# Designing a minibinder against the response regulatory domain of BceR

The target is the response regulatory domain of BceR, a sensory transduction protein from Bacillus subtilis.

Target sequence: KLLLIEDDESLFHEIKDRLTGWSYDVYGIQDFSQVLQEFAAVNPDCVIIDVQLPKFDGFHWCRLIRSRSNVPILFLSSRDHPADMVMSMQLGADDFIQKPFHFDVLIAKIQAMF

Starting binder, 77 residues: SLLTPKELFARAAERYRELARRYGVEVSENELARRLIEAFFAAKREWRRRGGSEEELQRMAREAMRREGERYVESLR

The two are predicted to dock like this:
């Protein structure tokens, strides 16, 4: 199971469609104020988090998820800035990919988590 | 003693910035950072597969960043 925390519906469905073609079960977030609760309900094997989200950013949710779980976490970021990479590293993420990205790279990074 | 990931990165970045200075080559700060952090993540993924301790993660990450930093600076000579 993969939890994809992405508020851009077009990107979400594009990623989900591609990952489903690789036999992954992809779950999303319905209420971005309740990401931690939805994480617990899904109990995913890997989390993919966009840095830019409504309400609270992906770094906020990464910190909270990491405080309760060792699940692999991959960040998506639209910024080409080392500070985001350092923050992801410090908060306990396991990898980072910059938008725009090739899906082959995303798939390879997800496969490397296992 | 264990360093935080940010401290570990900062020490590696300073080391390879200084090595580049000694070799008389210029490093891109963004490229150095990207390479070191990617090396850290690669080491962390391997560490996950082994199921090691936090001490082992620091050791593996330090070694991975060392190899990548030396390779990057050497490539600029």
């Amino acid at each position: 199971k993969l939890l994809l925390i992405e508020d851009d519906e077009s990107l979400f469905h594009e990623i989900k469609d591609r990952l489903t073609g690789w036999s992954y079960d992809v779950y999303g977030i319905q209420d971005f104020s309740q990401v931690l609760q939805e994480f617990a309900a899904v109990n995913p094997d890997c989390v993919i988090i966009d840095v830019q989200l409504p309400k609270f950013d992906g770094f906020h949710w990464c910190r909270l998820i990491r405080s309760r779980s060792n699940v692999p976490i991959l960040f998506l970021s639209s910024r080409d800035h080392p500070a985001d990479m350092v923050m992801s590293m410090q908060l306990g993420a396991d990898d980072f990919i910059q938008k725009p990205f090739h899906f082959d790279v995303l798939i390879a990074k997800i496969q490397a988590m296992f | 003693s264990l360093l935080t990931p940010k401290e570990l990165f900062a020490r590696a970045a300073e080391r390879y910035r200084e090595l580049a200075r000694r070799y008389g080559v210029e490093v891109s700060e963004n490229e150095l950072a990207r390479r070191l952090i990617e090396a850290f993540f690669a080491a962390k993924r391997e560490w996950r597969r082994r199921g090691g301790s936090e001490e082992e993660l620091q050791r593996m990450a330090r070694e991975a960043m060392r190899r990548e930093g030396e390779r990057y600076v050497e490539s600029l000579r």

The site on the target includes a helical stretch carrying P82, M85, V86, M89 and Q90, a loop from G92 to D94, and strand residues D95 and F96. Target R66, N70, V71, P72, D80, S88 and A112 also line it.

Every structure and every effect on binding here is a computer prediction, not a measurement. Each candidate is made from, and compared with, the best design so far, called the baseline. Mutations are always in the binder, and the target's residues are identified as such.

1. Q: I'm deciding whether to order the T4S candidate. Is it predicted to bind better or worse than the baseline? A: Neither, it's about the same. T4, in a binder loop, only grazes target Q90. Serine keeps the hydroxyl and forms a hydrogen bond to that residue, but the bond brings no evident benefit, so the starting design remains the baseline.

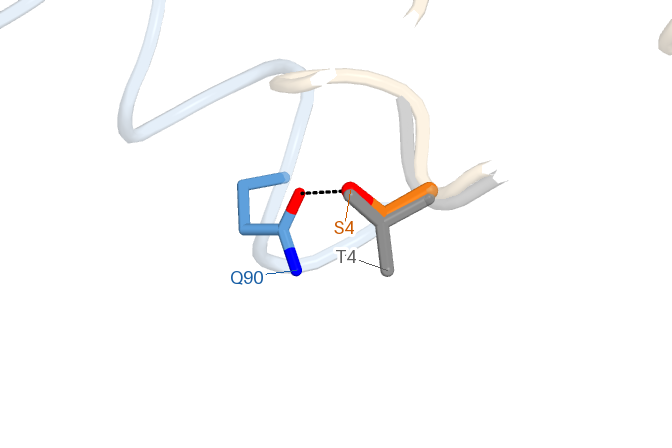
T4S beside target Q90, with the old side chain in gray, the new one in orange and the target in blue. Each close-up shows one of several predicted models, with close polar atoms joined by dashes; the description keeps to bonds found in a majority of the models.

2. Q: Suppose K6G, N30D and F41L are introduced. What happens to binding? A: It is predicted to weaken. In helix 1, K6 rests against target V86 and Q90 and makes a backbone hydrogen bond to the latter, whereas glycine only brushes the surface. In helix 2, F41 covers target M89, A93, D94 and D95, while leucine meets target D94 and F96. Position 30 stays against target P82. Lost packing is a plausible cause, though no mutation can be singled out, and none is kept.

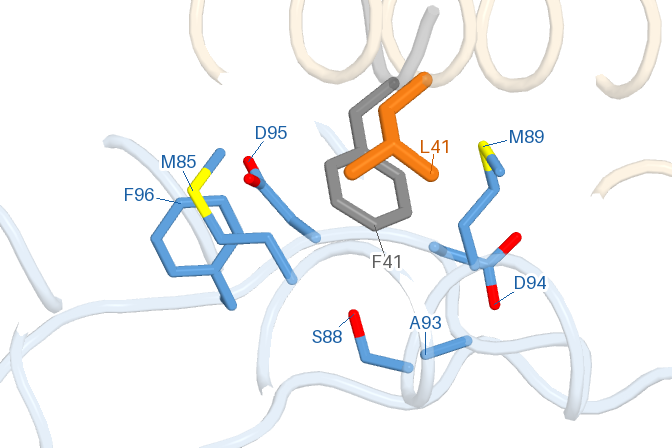
F41L with target M89, A93, D94, D95 and F96.

3. Q: Is the candidate with R34E and F41Q an improvement over the baseline? A: No, it is predicted to be a large step backward. In the baseline, R34 lies against target M85 and F41 reaches from target M89 to D95. The candidate cannot be placed reliably, so its contacts are unknown. Reversing a charge, trading an aromatic ring for a polar amide, or both may be responsible. The baseline stands.

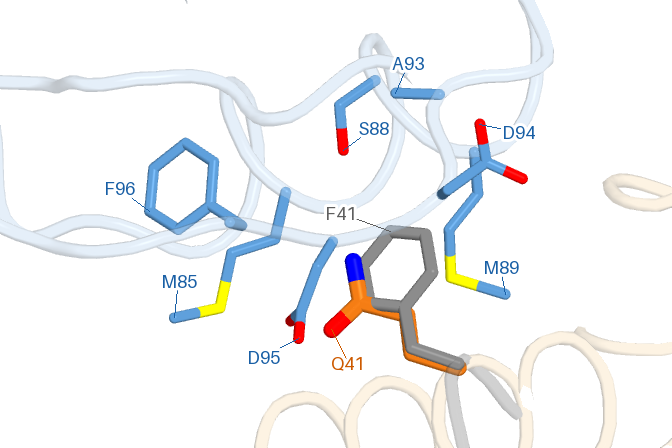
F41Q with target M85, S88, M89 and A93 through F96.

4. Q: What verdict would you give R48V? A: Unfavourable; predicted binding goes down. R48, in helix 2, forms a salt bridge with target D94, hydrogen-bonds to the backbone of target N70 and V71, and leans on target P72. Valine makes no lasting contact. These polar links apparently outweigh the cost of sitting near the positively charged target R66, and arginine stays.

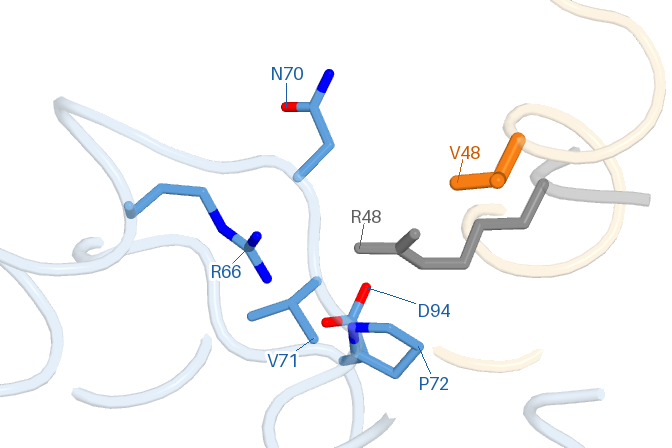
R48V with target R66, N70, V71, P72 and D94.

5. Q: Suppose someone swaps in K44Y. Is that an upgrade? A: No, the prediction is a severe downgrade. K44, a helical turn from R48, pairs with target D94 and hydrogen-bonds to the backbone of target G92 and A93. With tyrosine, no dependable bound arrangement emerges. A bulky neutral ring probably cannot replace a flexible, positively charged amine among these oxygens, and lysine is retained.

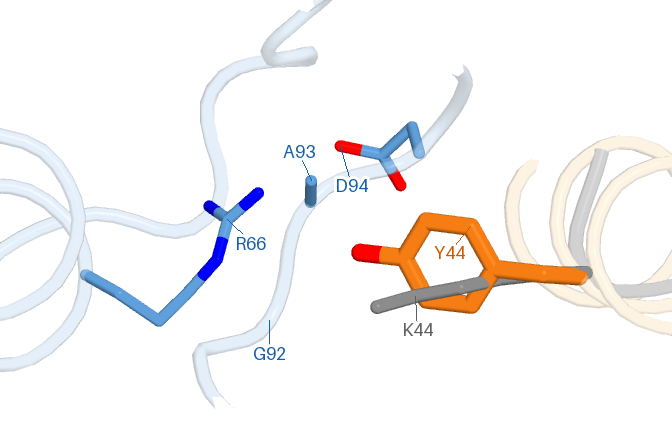
K44Y laid onto the earlier design's pose, with target R66, G92, A93 and D94.

6. Q: Is I37V a gain-of-affinity mutation? A: Yes, predicted affinity improves. I37, in helix 2, sits on the hydrophobic patch of target M85, V86 and M89. Valine, one carbon smaller, keeps contact with both methionines. No new contact explains the gain, though the smaller side chain may let the helix settle more comfortably. I37V enters the baseline.

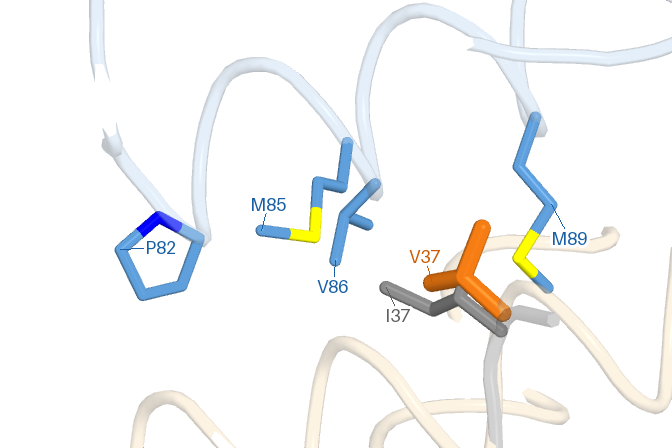
I37V with target P82, M85, V86 and M89.

7. Q: I'm considering ordering the candidate with T4S, V37L and F40Y. Should I expect better or worse binding? A: Far worse; computed binding drops sharply. Position 4 still grazes target Q90, leucine touches target V86 as well as both methionines, and tyrosine meets target M89 as F40 does. Elsewhere, K6, R34 and F41 lose their packing against target Q90, M85 and A93 respectively, and R45 approaches the like-charged target K109. Extra bulk at 37 or 40 may shift the binder. All three mutations are dropped.

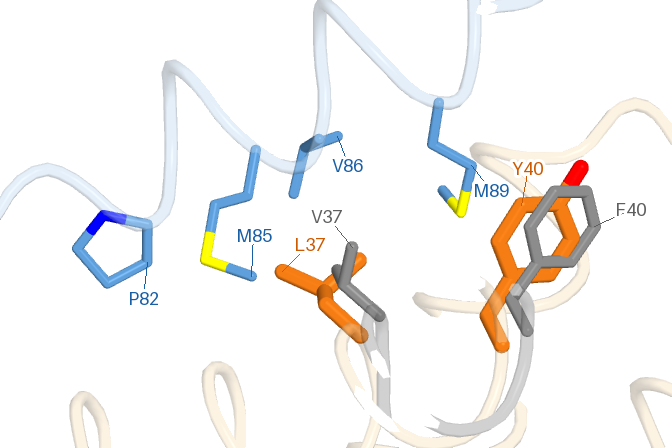
V37L and F40Y with target P82, M85, V86 and M89.

8. Q: Suppose Y16F and E38Q are introduced. What becomes of binding? A: It is predicted to improve. Position 16, in helix 1, has no persistent target contact with either ring. Neither does E38 in helix 2, but glutamine lightly touches target D95, F96 and K109. Removing a negative charge near target D95 may help, or F16 may benefit the binder's own fold. Their effects cannot be separated, and both are carried forward.

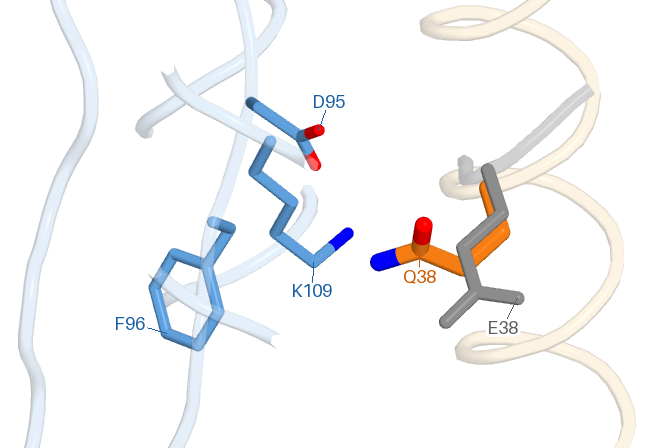
E38Q with target D95, F96 and K109.

9. Q: Is T4S an improvement over this updated baseline? A: No, predicted binding is on par. Threonine and serine both just skim target Q90, and the hydrogen bond seen in candidate 1 does not recur. The methyl group that distinguishes them seems unimportant, and T4 remains.

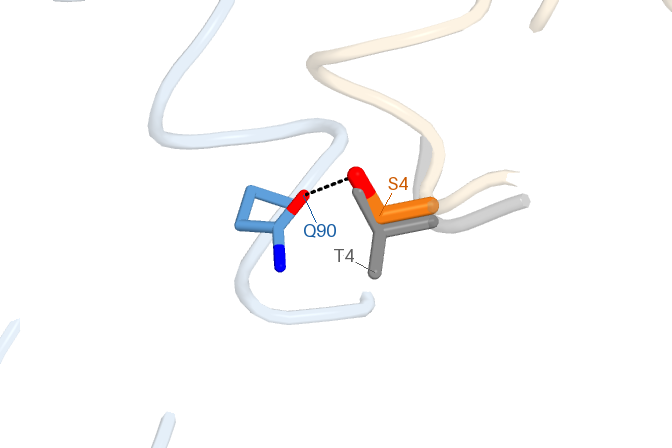
T4S near target Q90.

10. Q: What verdict does R48M earn? A: Unfavourable; modelled binding goes down. Methionine is longer than the valine tried earlier, yet only brushes target D94. The salt bridge to that residue disappears, along with the hydrogen bond to the target N70 backbone and the packing against target P72. This suggests that the position needs charge and hydrogen-bond donors as well as reach. R48 is kept.

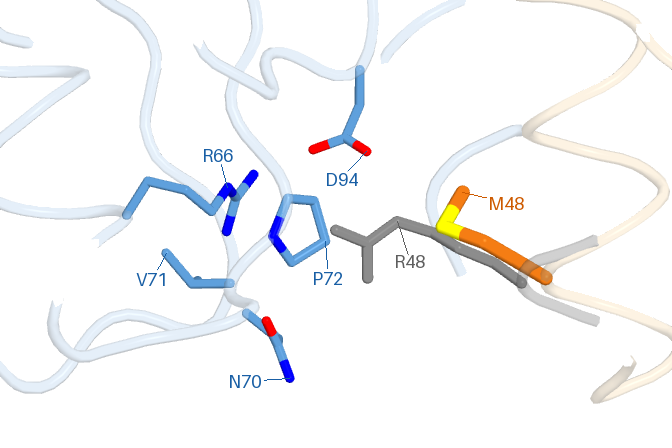
R48M with target R66, N70, V71, P72 and D94.

11. Q: Suppose someone swaps in K6L, A10L and N30D. Is that an upgrade? A: Yes, a predicted upgrade. L6 preserves the packing and backbone hydrogen bond with target Q90 but leaves target V86. Position 10, in helix 1, has no stable target contact before or after, and position 30 stays on target P82. Meanwhile A33 loses target P82 and F41 loses target S88. These contacts do not explain the gain, though leucine might stabilize the binder's helices. All three mutations join the baseline.

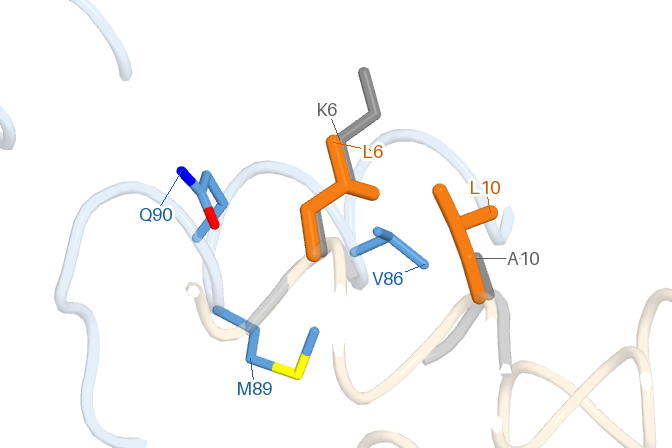
K6L and A10L with target V86, M89 and Q90.

12. Q: Do K44I and R48H together bring a gain in affinity? A: No, they greatly reduce predicted affinity. K44 and R48 both form salt bridges with target D94 and donate hydrogen bonds to the target's loop backbone. The candidate has no trustworthy placement, probably because nonpolar isoleucine and shorter, mostly neutral histidine cannot rebuild that network. The baseline is unchanged.

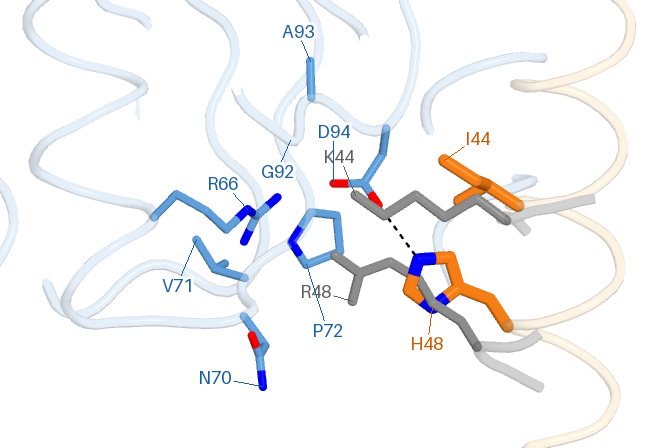
K44I and R48H with target R66, N70, P72, G92, A93 and D94.

13. Q: If I order the F41M candidate, should it bind better or worse than the baseline? A: Neither, it is expected to bind about the same. Methionine keeps the ring's contacts with target M89, A93, D94 and D95 and adds target S88. R45 and R49 gain hydrogen bonds to the backbone of target D94 and A112 respectively, while K44 loses its bond to target A93 and its packing against target D94. A flexible hydrophobic chain seems an adequate substitute, but F41 stays.

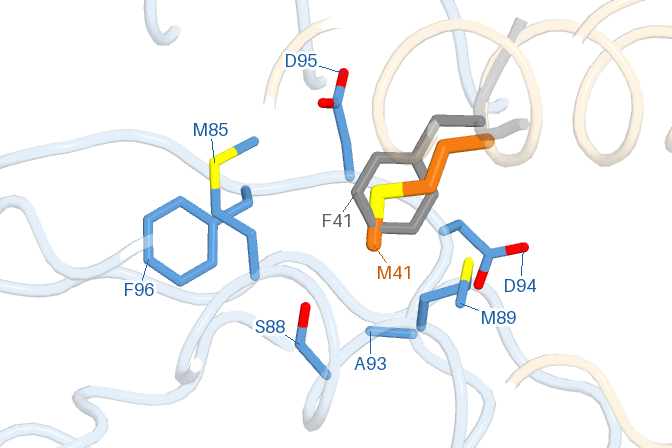
F41M with target S88, M89, A93, D94 and D95.

14. Q: Suppose T4S and L10E are introduced. What happens to binding? A: Little change is predicted. Position 4 again skims target Q90, and neither leucine nor glutamate at 10 engages the target steadily. Tolerance of such different chemistry suggests that a hydrophobic residue at 10 is not essential to the gain in candidate 11. Neither mutation is adopted.

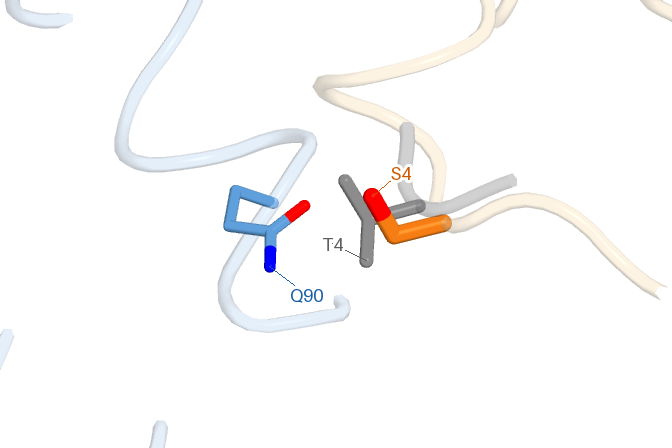
T4S alongside target Q90.

15. Q: Is the R45W candidate an improvement over the baseline? A: No, its computed binding is on par. R45, in helix 2, forms a salt bridge with target D95 and rests against target A112. Tryptophan gives up the salt bridge and lies against target A112 and M113. The added nonpolar contact may offset the lost charge pair. The baseline keeps R45.

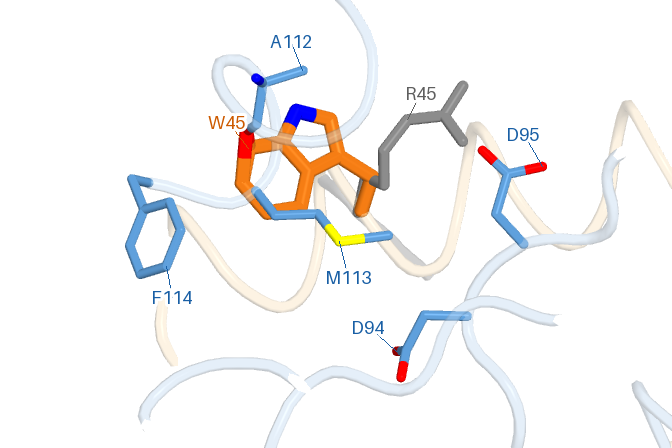
R45W with target D94, D95, A112, M113 and F114.

16. Q: What verdict would you give F9M, F40S and F41Y together? A: Strongly unfavourable; predicted binding falls a long way. M9, in helix 1, retains contact with target V86 and M89, but S40 hardly reaches the target M89 that F40 presses against. Y41 keeps its packing and adds hydrogen bonds to target S88 and the target M89 backbone, while P5 loses target Q90. Reduced hydrophobic cover or the cost of burying a hydroxyl may outweigh the new bonds. No single mutation can be blamed, and none is kept.

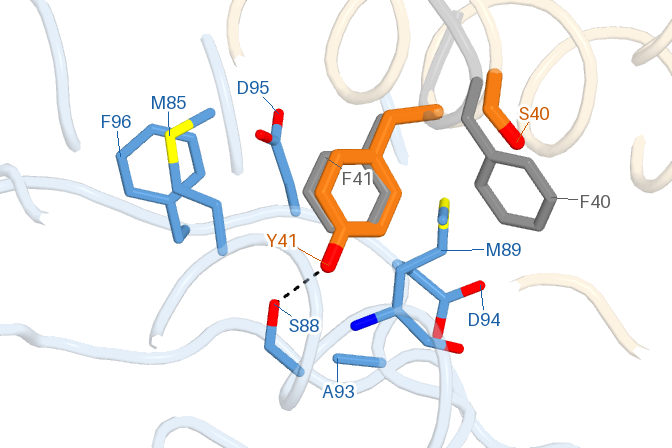
F40S and F41Y with target S88, M89, A93, D94 and D95.

17. Q: Suppose someone swaps in V37K. Is that an upgrade? A: No, it is a major downgrade in predicted binding. In the current baseline, V37 nestles against target M85, V86 and M89. With lysine, the binder finds no convincing position on the target, probably because a long, charged side chain fits poorly into this hydrophobic patch. V37 stays.

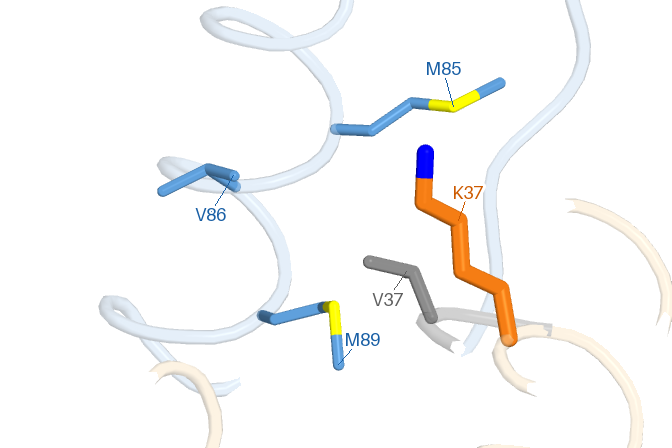
V37K with target M85, V86 and M89.

The best design overall is candidate 11, which carries K6L, A10L, Y16F, N30D, I37V and E38Q. It is predicted to bind far better than the starting design, and its interface is modelled with confidence.

Final sequence: SLLTPLELFLRAAERFRELARRYGVEVSEDELARRLVQAFFAAKREWRRRGGSEEELQRMAREAMRREGERYVESLR

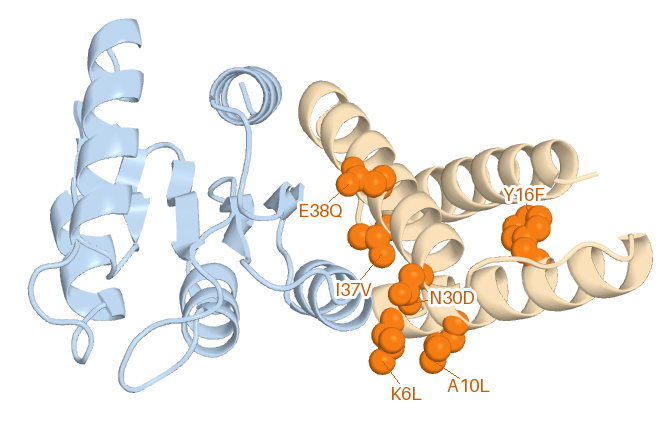
The whole final complex, with the target in pale blue, the binder in pale orange and the side chains that differ from the start as orange spheres.

The predictions favor a binder that covers target M85, V86 and M89 with hydrophobic side chains, here F9, V37, F40 and F41. Compact valine does best among the residues tried at 37, and either phenylalanine or methionine serves at 41. Around that patch, P5 and L6 meet target Q90, D30 rests on target P82, and R34 pairs with target D80, though their individual contributions are untested.

The predictions also favor long, positively charged side chains at 44 and 48, where lysine and arginine reach target D94 and the nearby loop backbone. Positions 4, 10 and 45 appear more tolerant. The changes to avoid are uncharged replacements at 44 or 48 and lysine at 37. Leucine at 37 or 41 and more polar residues at 40 or 41 also look risky, although that evidence comes only from combined mutations.